The residue that gives this target away is the serine in its Asp-Ser-Phe stretch: in carrier proteins, that conserved serine normally holds the phosphopantetheine arm. The phenylalanine right after it is greasy and exposed enough for a binder to cover, and acidic side chains are scattered all around. So the site asks for two things at once: greasy contact and a sensible answer to a lot of negative charge.

The target is a carrier domain-containing protein from a Flavobacteriales bacterium, and the sequence here may be just one domain of it. The structures and the binding effects below are all computed, not measured, and any of them could be wrong.

Target sequence: MSLNEVTLRERVRAALAPRLAEMGLTQADVGDGMSLTQSGVLDSFALMELIGGLEQALGVELDFEAIEPERITTVKGLASAFAQALAA

The binder is a small three-helix protein. Each step below tried one or more substitutions on the working design, meaning the best version so far.

Starting binder: QNFDYEALAKKYASEEGEKMLRKFLSFLEKGLKKMEESDDDGEDSRKFKEILRRHIRNLRIVLDIIDKMQN

Predicted complex (target, then binder):
């Protein structure tokens, strides 16, 4: 099943929702281009688990040889990376 | 900031958990190596490299504990 980038951004945001709730934050506090790691929303283990959960839900694995770490630290970058993986 | 590394090791001490940790560790290590080889010291670049080093260190500590639990 092929998903567009807008839908994938909403999937990423839905996966973040439990963590945002734990921190007392809302979706409005998270911009599409905001660094999830520098902001402290995700530590390294939380980011790893977010990616793994999205891979499982979408039935795809990201090709980490083709992706720079900076790309997967934002909602926009994660959605783009998964859109690319699903199109392959 | 301060992780309970023993609790994390117990959480990820499985075939799937170790695979996930090693895959992500390899990803971050390659990214850091590229940054160290290719650029000059911009402030943003230095800050991100330090973030990567910290994440890599945390992942390695957890993997080392898991390895000791199995041997």
């Amino acid at each position: 099943m092929s998903l567009n980038e807008v839908t994938l951004r909403e999937r990423v945001r839905a996966a973040l929702a439990p963590r945002l709730a734990e921190m007392g934050l809302t979706q409005a506090d998270v911009g599409d281009g905001m660094s999830l790691t520098q902001s402290g929303v995700l530590d390294s283990f939380a980011l790893m688990e977010l990616i793994g959960g999205l891979e499982q839900a979408l039935g795809v694995e990201l090709d980490f040889e083709a992706i720079e770490p900076e790309r997967i630290t934002t909602v926009k970058g994660l959605a783009s990376a998964f859109a690319q993986a699903l199109a392959a | 900031q301060n992780f309970d590394y023993e609790a994390l090791a117990k959480k990820y001490a499985s075939e799937e958990g170790e695979k996930m940790l090693r895959k992500f560790l390899s990803f971050l290590e390659k990214g850091l190596k590229k940054m160290e080889e290719s650029d000059d010291d911009g402030e943003d670049s230095r800050k991100f490299k330090e973030i990567l080093r910290r994440h890599i260190r945390n992942l390695r500590i957890v993997l080392d504990i898991i390895d000791k639990m199995q041997n």

In the starting model, the binder's first two helices lie over the target's F45 and M48, the second helix continues toward F64 and P69, and the third runs back from P69 to S44 and F45.

Step 1: N58→D

Binder residue N58 sits on helix 3, where it rested against the target's F45. A binder carrying N58→D was predicted to gain affinity for the target, by a plain margin, so the substitution was kept. D58 still rested against F45, with no new contact in the model. The contacts alone don't explain the gain.

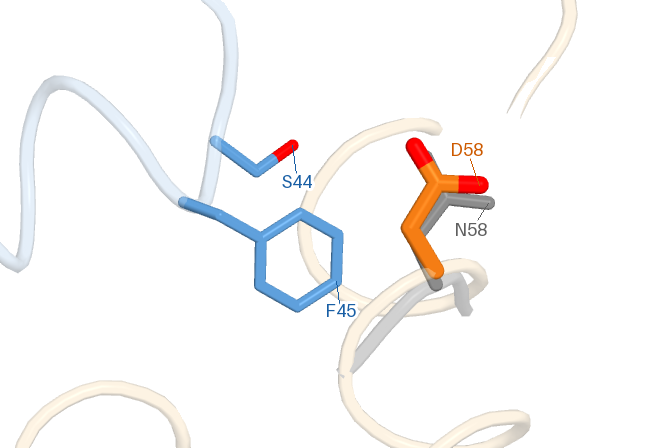
Close-up of N58→D with the target's S44 and F45, showing the old side chain in gray, the new one in orange and the target's residues in blue. These views use one predicted model apiece and draw its polar contacts as dashes; the discussion ignores those that don't recur across predictions.

Step 2: F3→L + L21→I + F27→R + K47→A

In the binder's opening loop, F3 touched the target's D43 and F45. On helix 2, L21 covered F45 and M48, while F27 lay across F64, I67, E68, P69 and I72. K47, on helix 3, only grazed Q38. Introducing all four was predicted to increase affinity for the target, and they became part of the working design. L3 kept D43, I21 kept both its partners, and A47 touched nothing steadily. R27 formed a salt bridge with E55 and a side-chain H-bond to the backbone of L62, while still touching F64. Arginine's positive charge near an acid may have helped, but the whole binder also shifted, so the credit can't be divided.

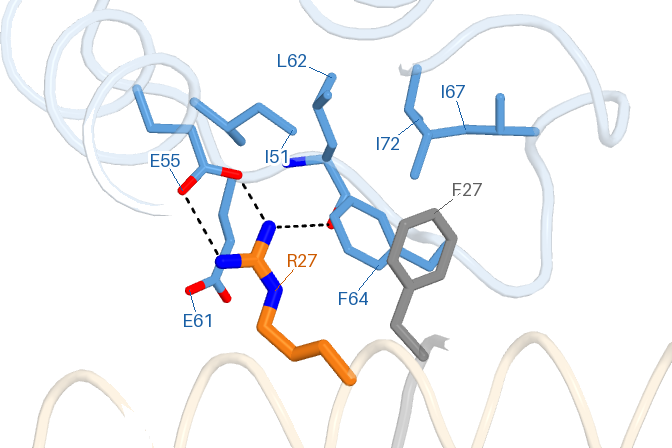
Close-up of F27→R with the target's I51, E55, E61, L62, F64, I67 and I72.

Step 3: F24→L + L28→N + F48→H + L52→W

These four binder residues all faced greasy parts of the target. F24 touched M48, I51 and F64, L28 touched F64, F48 covered P69, E70 and I72, and L52 just reached I72. The combination was predicted to come out far behind the working design, and it was dropped. The model no longer placed the binder reliably, so there are no new contacts to interpret. Putting polar asparagine and histidine among greasy neighbors is a reasonable suspect, though the four weren't tested separately.

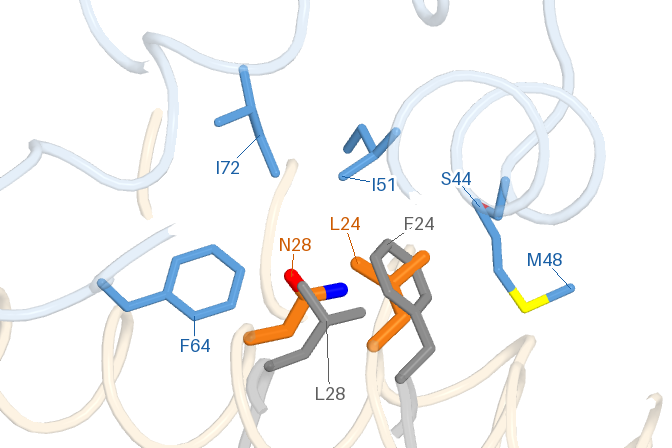
Close-up of F24→L and L28→N with the target's S44, M48, I51, F64 and I72.

Step 4: R27→F

This substitution put phenylalanine back at position 27 on its own, replacing the arginine that paired with the target's E55, H-bonded to L62's backbone and touched F64. The modeled complex suggested looser binding than the working design, a plain loss, so R27 stayed. F27 regained F64, E68, P69 and I72, and binder K11 regained a salt bridge with E49. Those contacts apparently didn't make up for the arginine's lost charge pairing and H-bond.

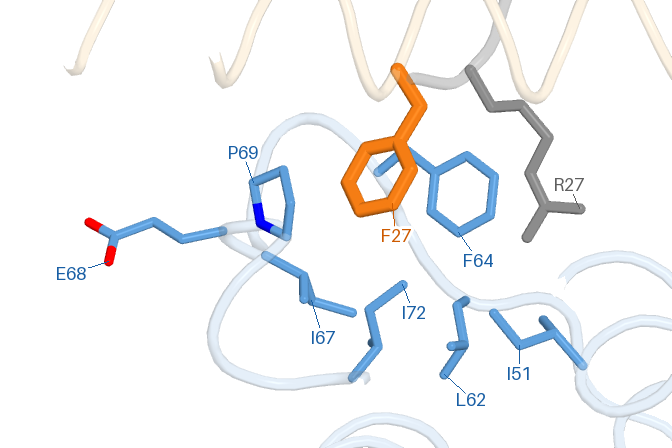
Close-up of R27→F with the target's I51, L62, F64, I67, E68, P69 and I72.

Step 5: K49→M + H55→F + D58→E

All three sit on binder helix 3. K49 had no steady contact. H55 touched the target's T37, S44 and L47 and H-bonded to S44, and D58 had by now settled into an H-bond with S44 as well. In this variant the interaction with the target was predicted to be preserved, about level, so the working design didn't change. F55 lost its H-bond but kept its neighbors and added D43. E58 still H-bonded to S44, and M49 touched nothing. Keeping an acid at 58 probably helped hold things even.

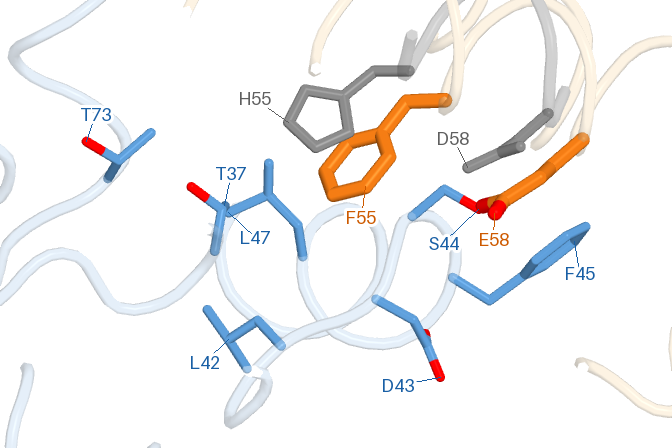
Close-up of H55→F and D58→E with the target's T37, L42, D43, S44, F45, L47 and T73.

Step 6: R27→A + G31→L

R27 was still making its E55 salt bridge, its H-bond to L62's backbone and its F64 contact. One helical turn along, binder G31 only brushed the target's F64 and E65. The pair was predicted to be neutral for binding and wasn't adopted. A27 kept just F64, while L31 covered F64, P69 and I72. The larger greasy side chain at 31 may have offset what the arginine had supplied.

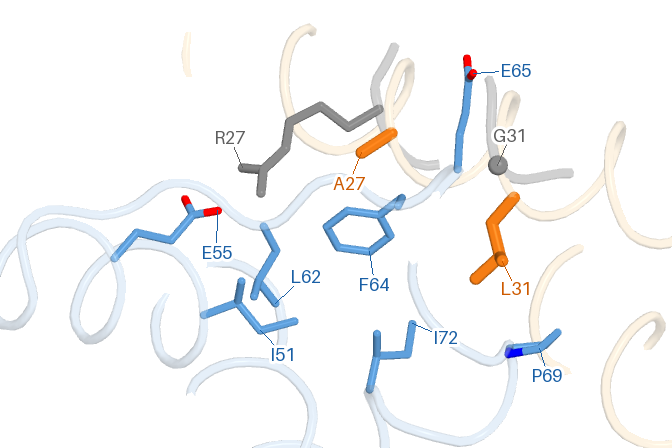
Close-up of R27→A and G31→L with the target's I51, E55, L62, F64, E65, P69 and I72.

Step 7: L3→I + Y12→E + R27→F + M35→H

L3 touched the target's D43. Y12, on binder helix 1, covered F45, M48 and E49 and H-bonded to E49. R27 held E55, L62 and F64, and M35 sat against P69. A binder with all four was predicted to lose a great deal of affinity for the target, so none was kept. The binder shifted, I3 lost its contact, and E12 ended up near E49. F27 spread over F64, I67, E68, P69 and I72, and H35 H-bonded to E70. Two negative charges side by side at E12 and E49 probably hurt, but the shares can't be separated.

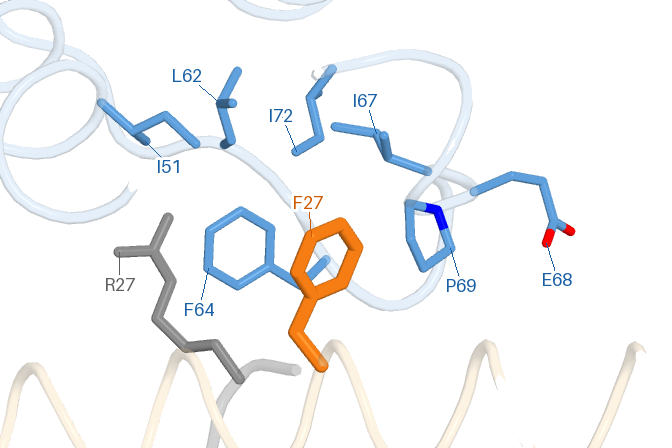
Close-up of R27→F with the target's I51, L62, F64, I67, E68, P69 and I72.

Step 8: M20→Y

M20, on binder helix 2, rested against the target's M48. Introducing tyrosine was predicted to leave affinity for the target about unchanged, and methionine stayed. Y20 kept M48, added E49, and H-bonded through its side chain to M48's backbone. R27 also picked up a salt bridge with E61. On contacts alone you'd expect a gain, so the contacts don't explain the tie.

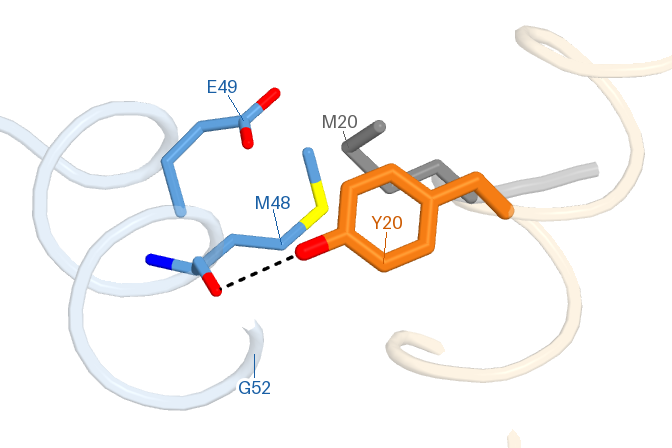
Close-up of M20→Y with the target's M48, E49 and G52.

Step 9: I21→V

I21 lay against the target's F45 and M48. Valine was predicted to come out about level with the working design, so isoleucine stayed. V21 touched the same two residues. Valine is only slightly smaller and just as greasy, which probably explains the tie.

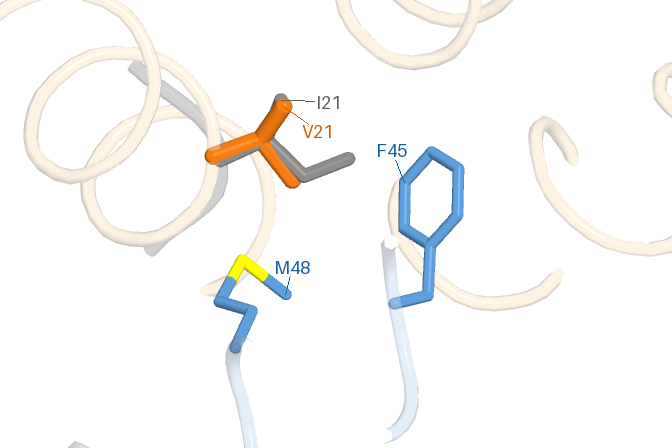
Close-up of I21→V with the target's F45 and M48.

Step 10: L8→M + K11→G + F48→L

On binder helix 1, L8 touched the target's F45 and K11 had no steady contact. F48, on helix 3, covered P69, E70 and I72. The modeled complex suggested no real change in binding versus the working design, and the trio was set aside. M8 kept F45, G11 touched nothing, and L48 kept P69 and E70 but lost I72. The replacements at 8 and 48 are still greasy, which likely kept most of the surface covered.

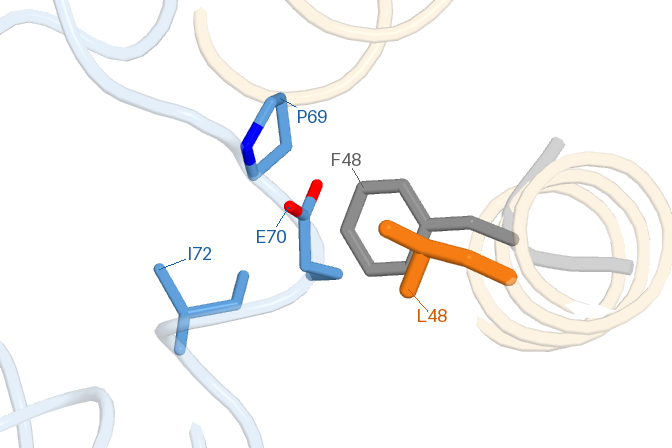
Close-up of F48→L with the target's P69, E70 and I72.

Step 11: Q1→S + M20→K + G31→L

Q1 had no steady contact, M20 rested against the target's M48, and G31 only brushed F64 and E65. In this variant the interaction with the target was predicted to be strengthened, and all three were carried forward. K20 kept M48 and formed a salt bridge with E49, L31 covered F64 and P69, and S1 touched nothing. The new charge pair and the new greasy contact are both plausible contributors, but they arrived together.

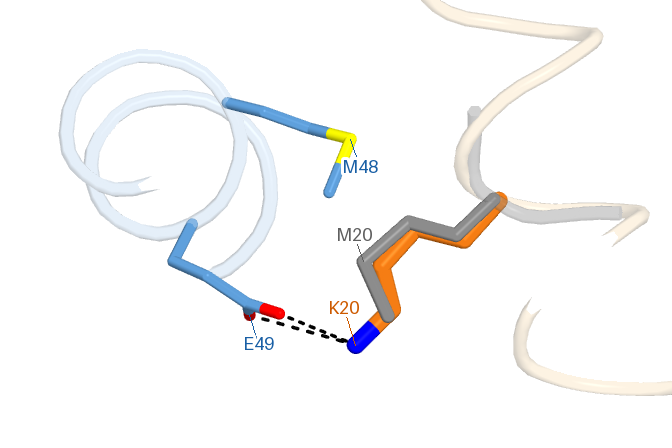
Close-up of M20→K with the target's M48 and E49.

Step 12: F24→L + K30→M + D44→E + L59→F

F24 filled a pocket of the target's L47, M48, I51 and F64. K30 skimmed E65, D44 sat uncomfortably near the like-charged E70, and L59 touched F45. The set was predicted to be roughly neutral for binding and wasn't kept. L24 held only M48 and F64, but M30 gained F64 and F59 reached S44, F45 and M48. E44 merely grazed E70. Gains in one place and losses in another may have cancelled out.

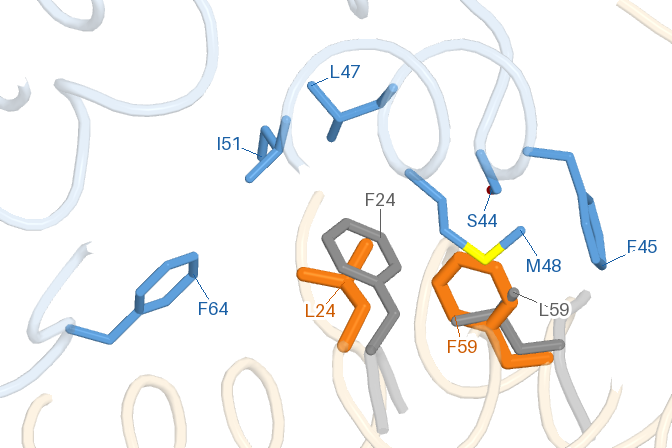
Close-up of F24→L and L59→F with the target's S44, F45, L47, M48, I51 and F64.

Step 13: K23→Y + D44→P

Binder K23 formed a salt bridge with the target's E61, and D44 again lay near E70. A binder carrying both was predicted to hold about steady in affinity, so the working design stood. Y23 H-bonded to E61, and P44 had only a glancing contact with E70. The tyrosine's polar group probably stood in for the lysine's charge.

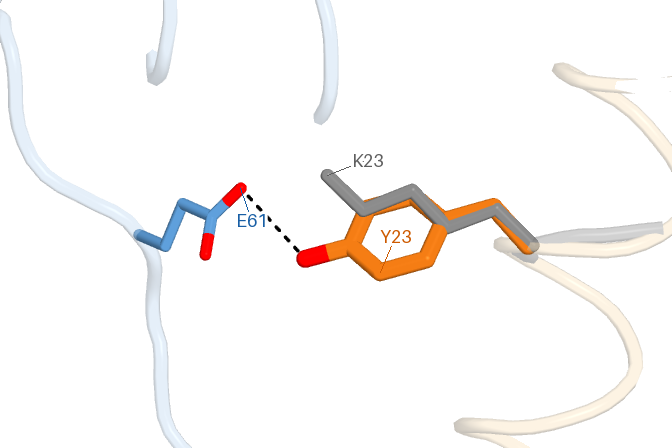
Close-up of K23→Y with the target's E61.

Step 14: K20→M + L28→A + K34→D

K20 paired with the target's E49 and touched M48. L28 touched F64, and K34 lay along E65, with its side chain H-bonded to that residue's backbone. Introducing these three was predicted to decrease affinity for the target, plainly, and they were rejected. M20 kept only M48, A28 hardly reached F64, and D34 sat close to the like-charged E65. Less positive charge and more negative charge beside acids is the likely problem, although the smaller A28 may have contributed.

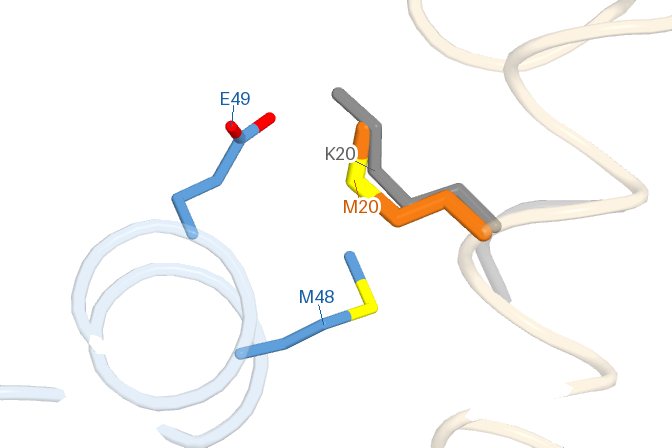
Close-up of K20→M with the target's M48 and E49.

Step 15: K30→I + F48→L

K30 skimmed the target's E65, and F48 covered P69, E70, I72 and T73. The pair was predicted to come out ahead of the working design and was kept. I30 reached F64 and E65, while L48 held P69 and E70. Nearby, L31 gained I72, and K34's side chain H-bonded to the backbones of F64 and I67. Greasy isoleucine suits F64 better than lysine does, which may explain part of the gain.

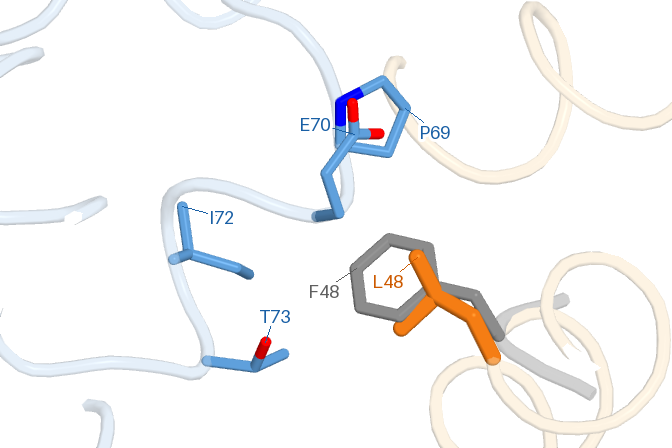
Close-up of F48→L with the target's P69, E70, I72 and T73.

Step 16: Y12→A + F24→M + I30→R

Y12 covered the target's F45 and M48 and H-bonded to E49, F24 filled the pocket of L47, M48, I51 and F64, and I30 touched F64 and E65. The modeled complex suggested much looser binding than the working design, so all three were dropped. A12 touched nothing, M24 kept only M48, and R30 gained a salt bridge with E65. K20 also lost both M48 and E49. One new charge pair probably couldn't repay the loss of two aromatic side chains.

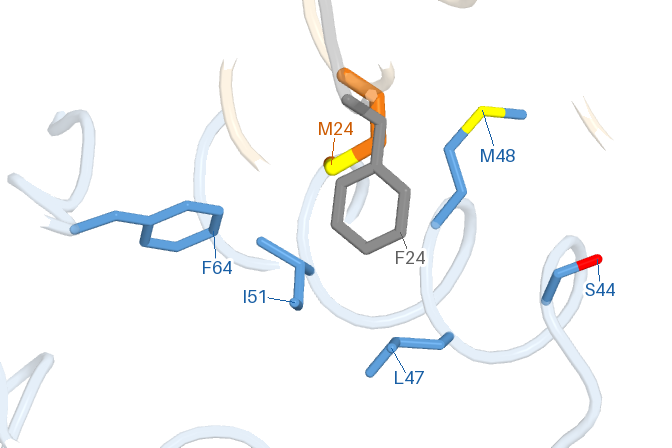
Close-up of F24→M with the target's S44, L47, M48, I51 and F64.

Step 17: L8→I

L8 rested against the target's F45. In this variant the interaction was predicted to be preserved, about level, and leucine stayed. I8 kept F45. Y12 lost its F45 contact while L3 gained one. The two side chains are the same size and equally greasy, so a tie is unsurprising.

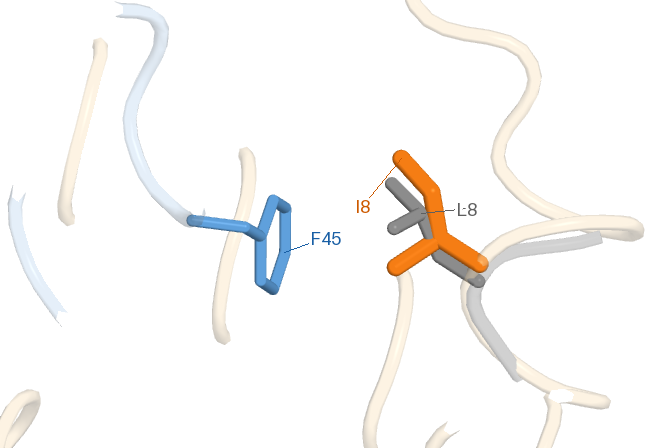
Close-up of L8→I with the target's F45.

Step 18: M35→W

M35, near the end of binder helix 2, touched the target's P69. Tryptophan here was predicted to be unfavorable for binding, a plain loss, and methionine stayed. W35 still touched P69, but L48 lost that same residue, K34 lost its H-bond to F64's backbone, and I51 lost T37. The bulkier side chain may have disturbed its neighbors.

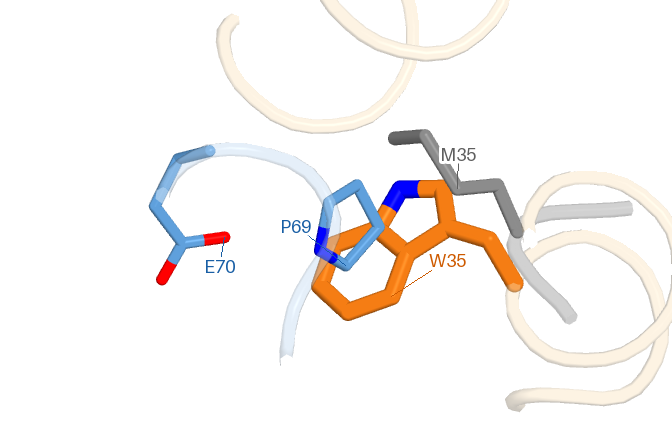
Close-up of M35→W with the target's P69 and E70.

Where it ended up

The best design overall was the one from step 15, predicted to bind far better than the starting binder.

Final binder: SNLDYEALAKKYASEEGEKKIRKFLSRLEILLKKMEESDDDGEDSRALKEILRRHIRDLRIVLDIIDKMQN

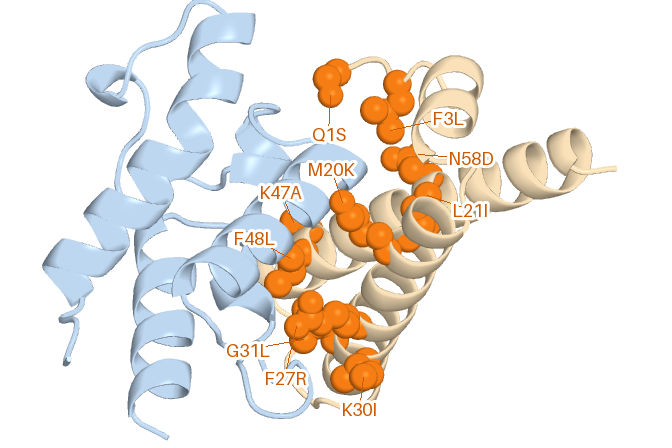
The whole final complex, with the target in pale blue, the binder in pale orange and the side chains that differ from the start as orange spheres.

What this target wants from a binder

The predictions favor greasy side chains over F45 and M48. Binder positions 8 and 21 accept similar aliphatic swaps there. Y12 looks valuable because it combines an aromatic ring with an H-bond to E49, but both replacements were tried only in losing groups. F24 fills the pocket around M48, I51 and F64. Leucine there appeared once in a level group, so phenylalanine is favored but not proven essential.

Around F64 and P69, the predictions favor medium-sized greasy residues at 30, 31 and 48, with M35 left alone, since tryptophan there lost on its own.

Positive or H-bonding side chains suit the acids: K20 for E49, R27 for E55, and lysine or tyrosine at 23 for E61. R27 has the clearest support, because phenylalanine lost there by itself, although alanine broke even alongside G31→L. K34 is best kept as a lysine near E65.

Next to S44, an acid at 58 is favored, and histidine or phenylalanine at 55 seems acceptable.

What to avoid is negative charge near E49 or E65, polar side chains in the greasy patches, and trading an aromatic anchor for a single new salt bridge. Most of those warnings come from combined substitutions, so test them one at a time before leaning on them.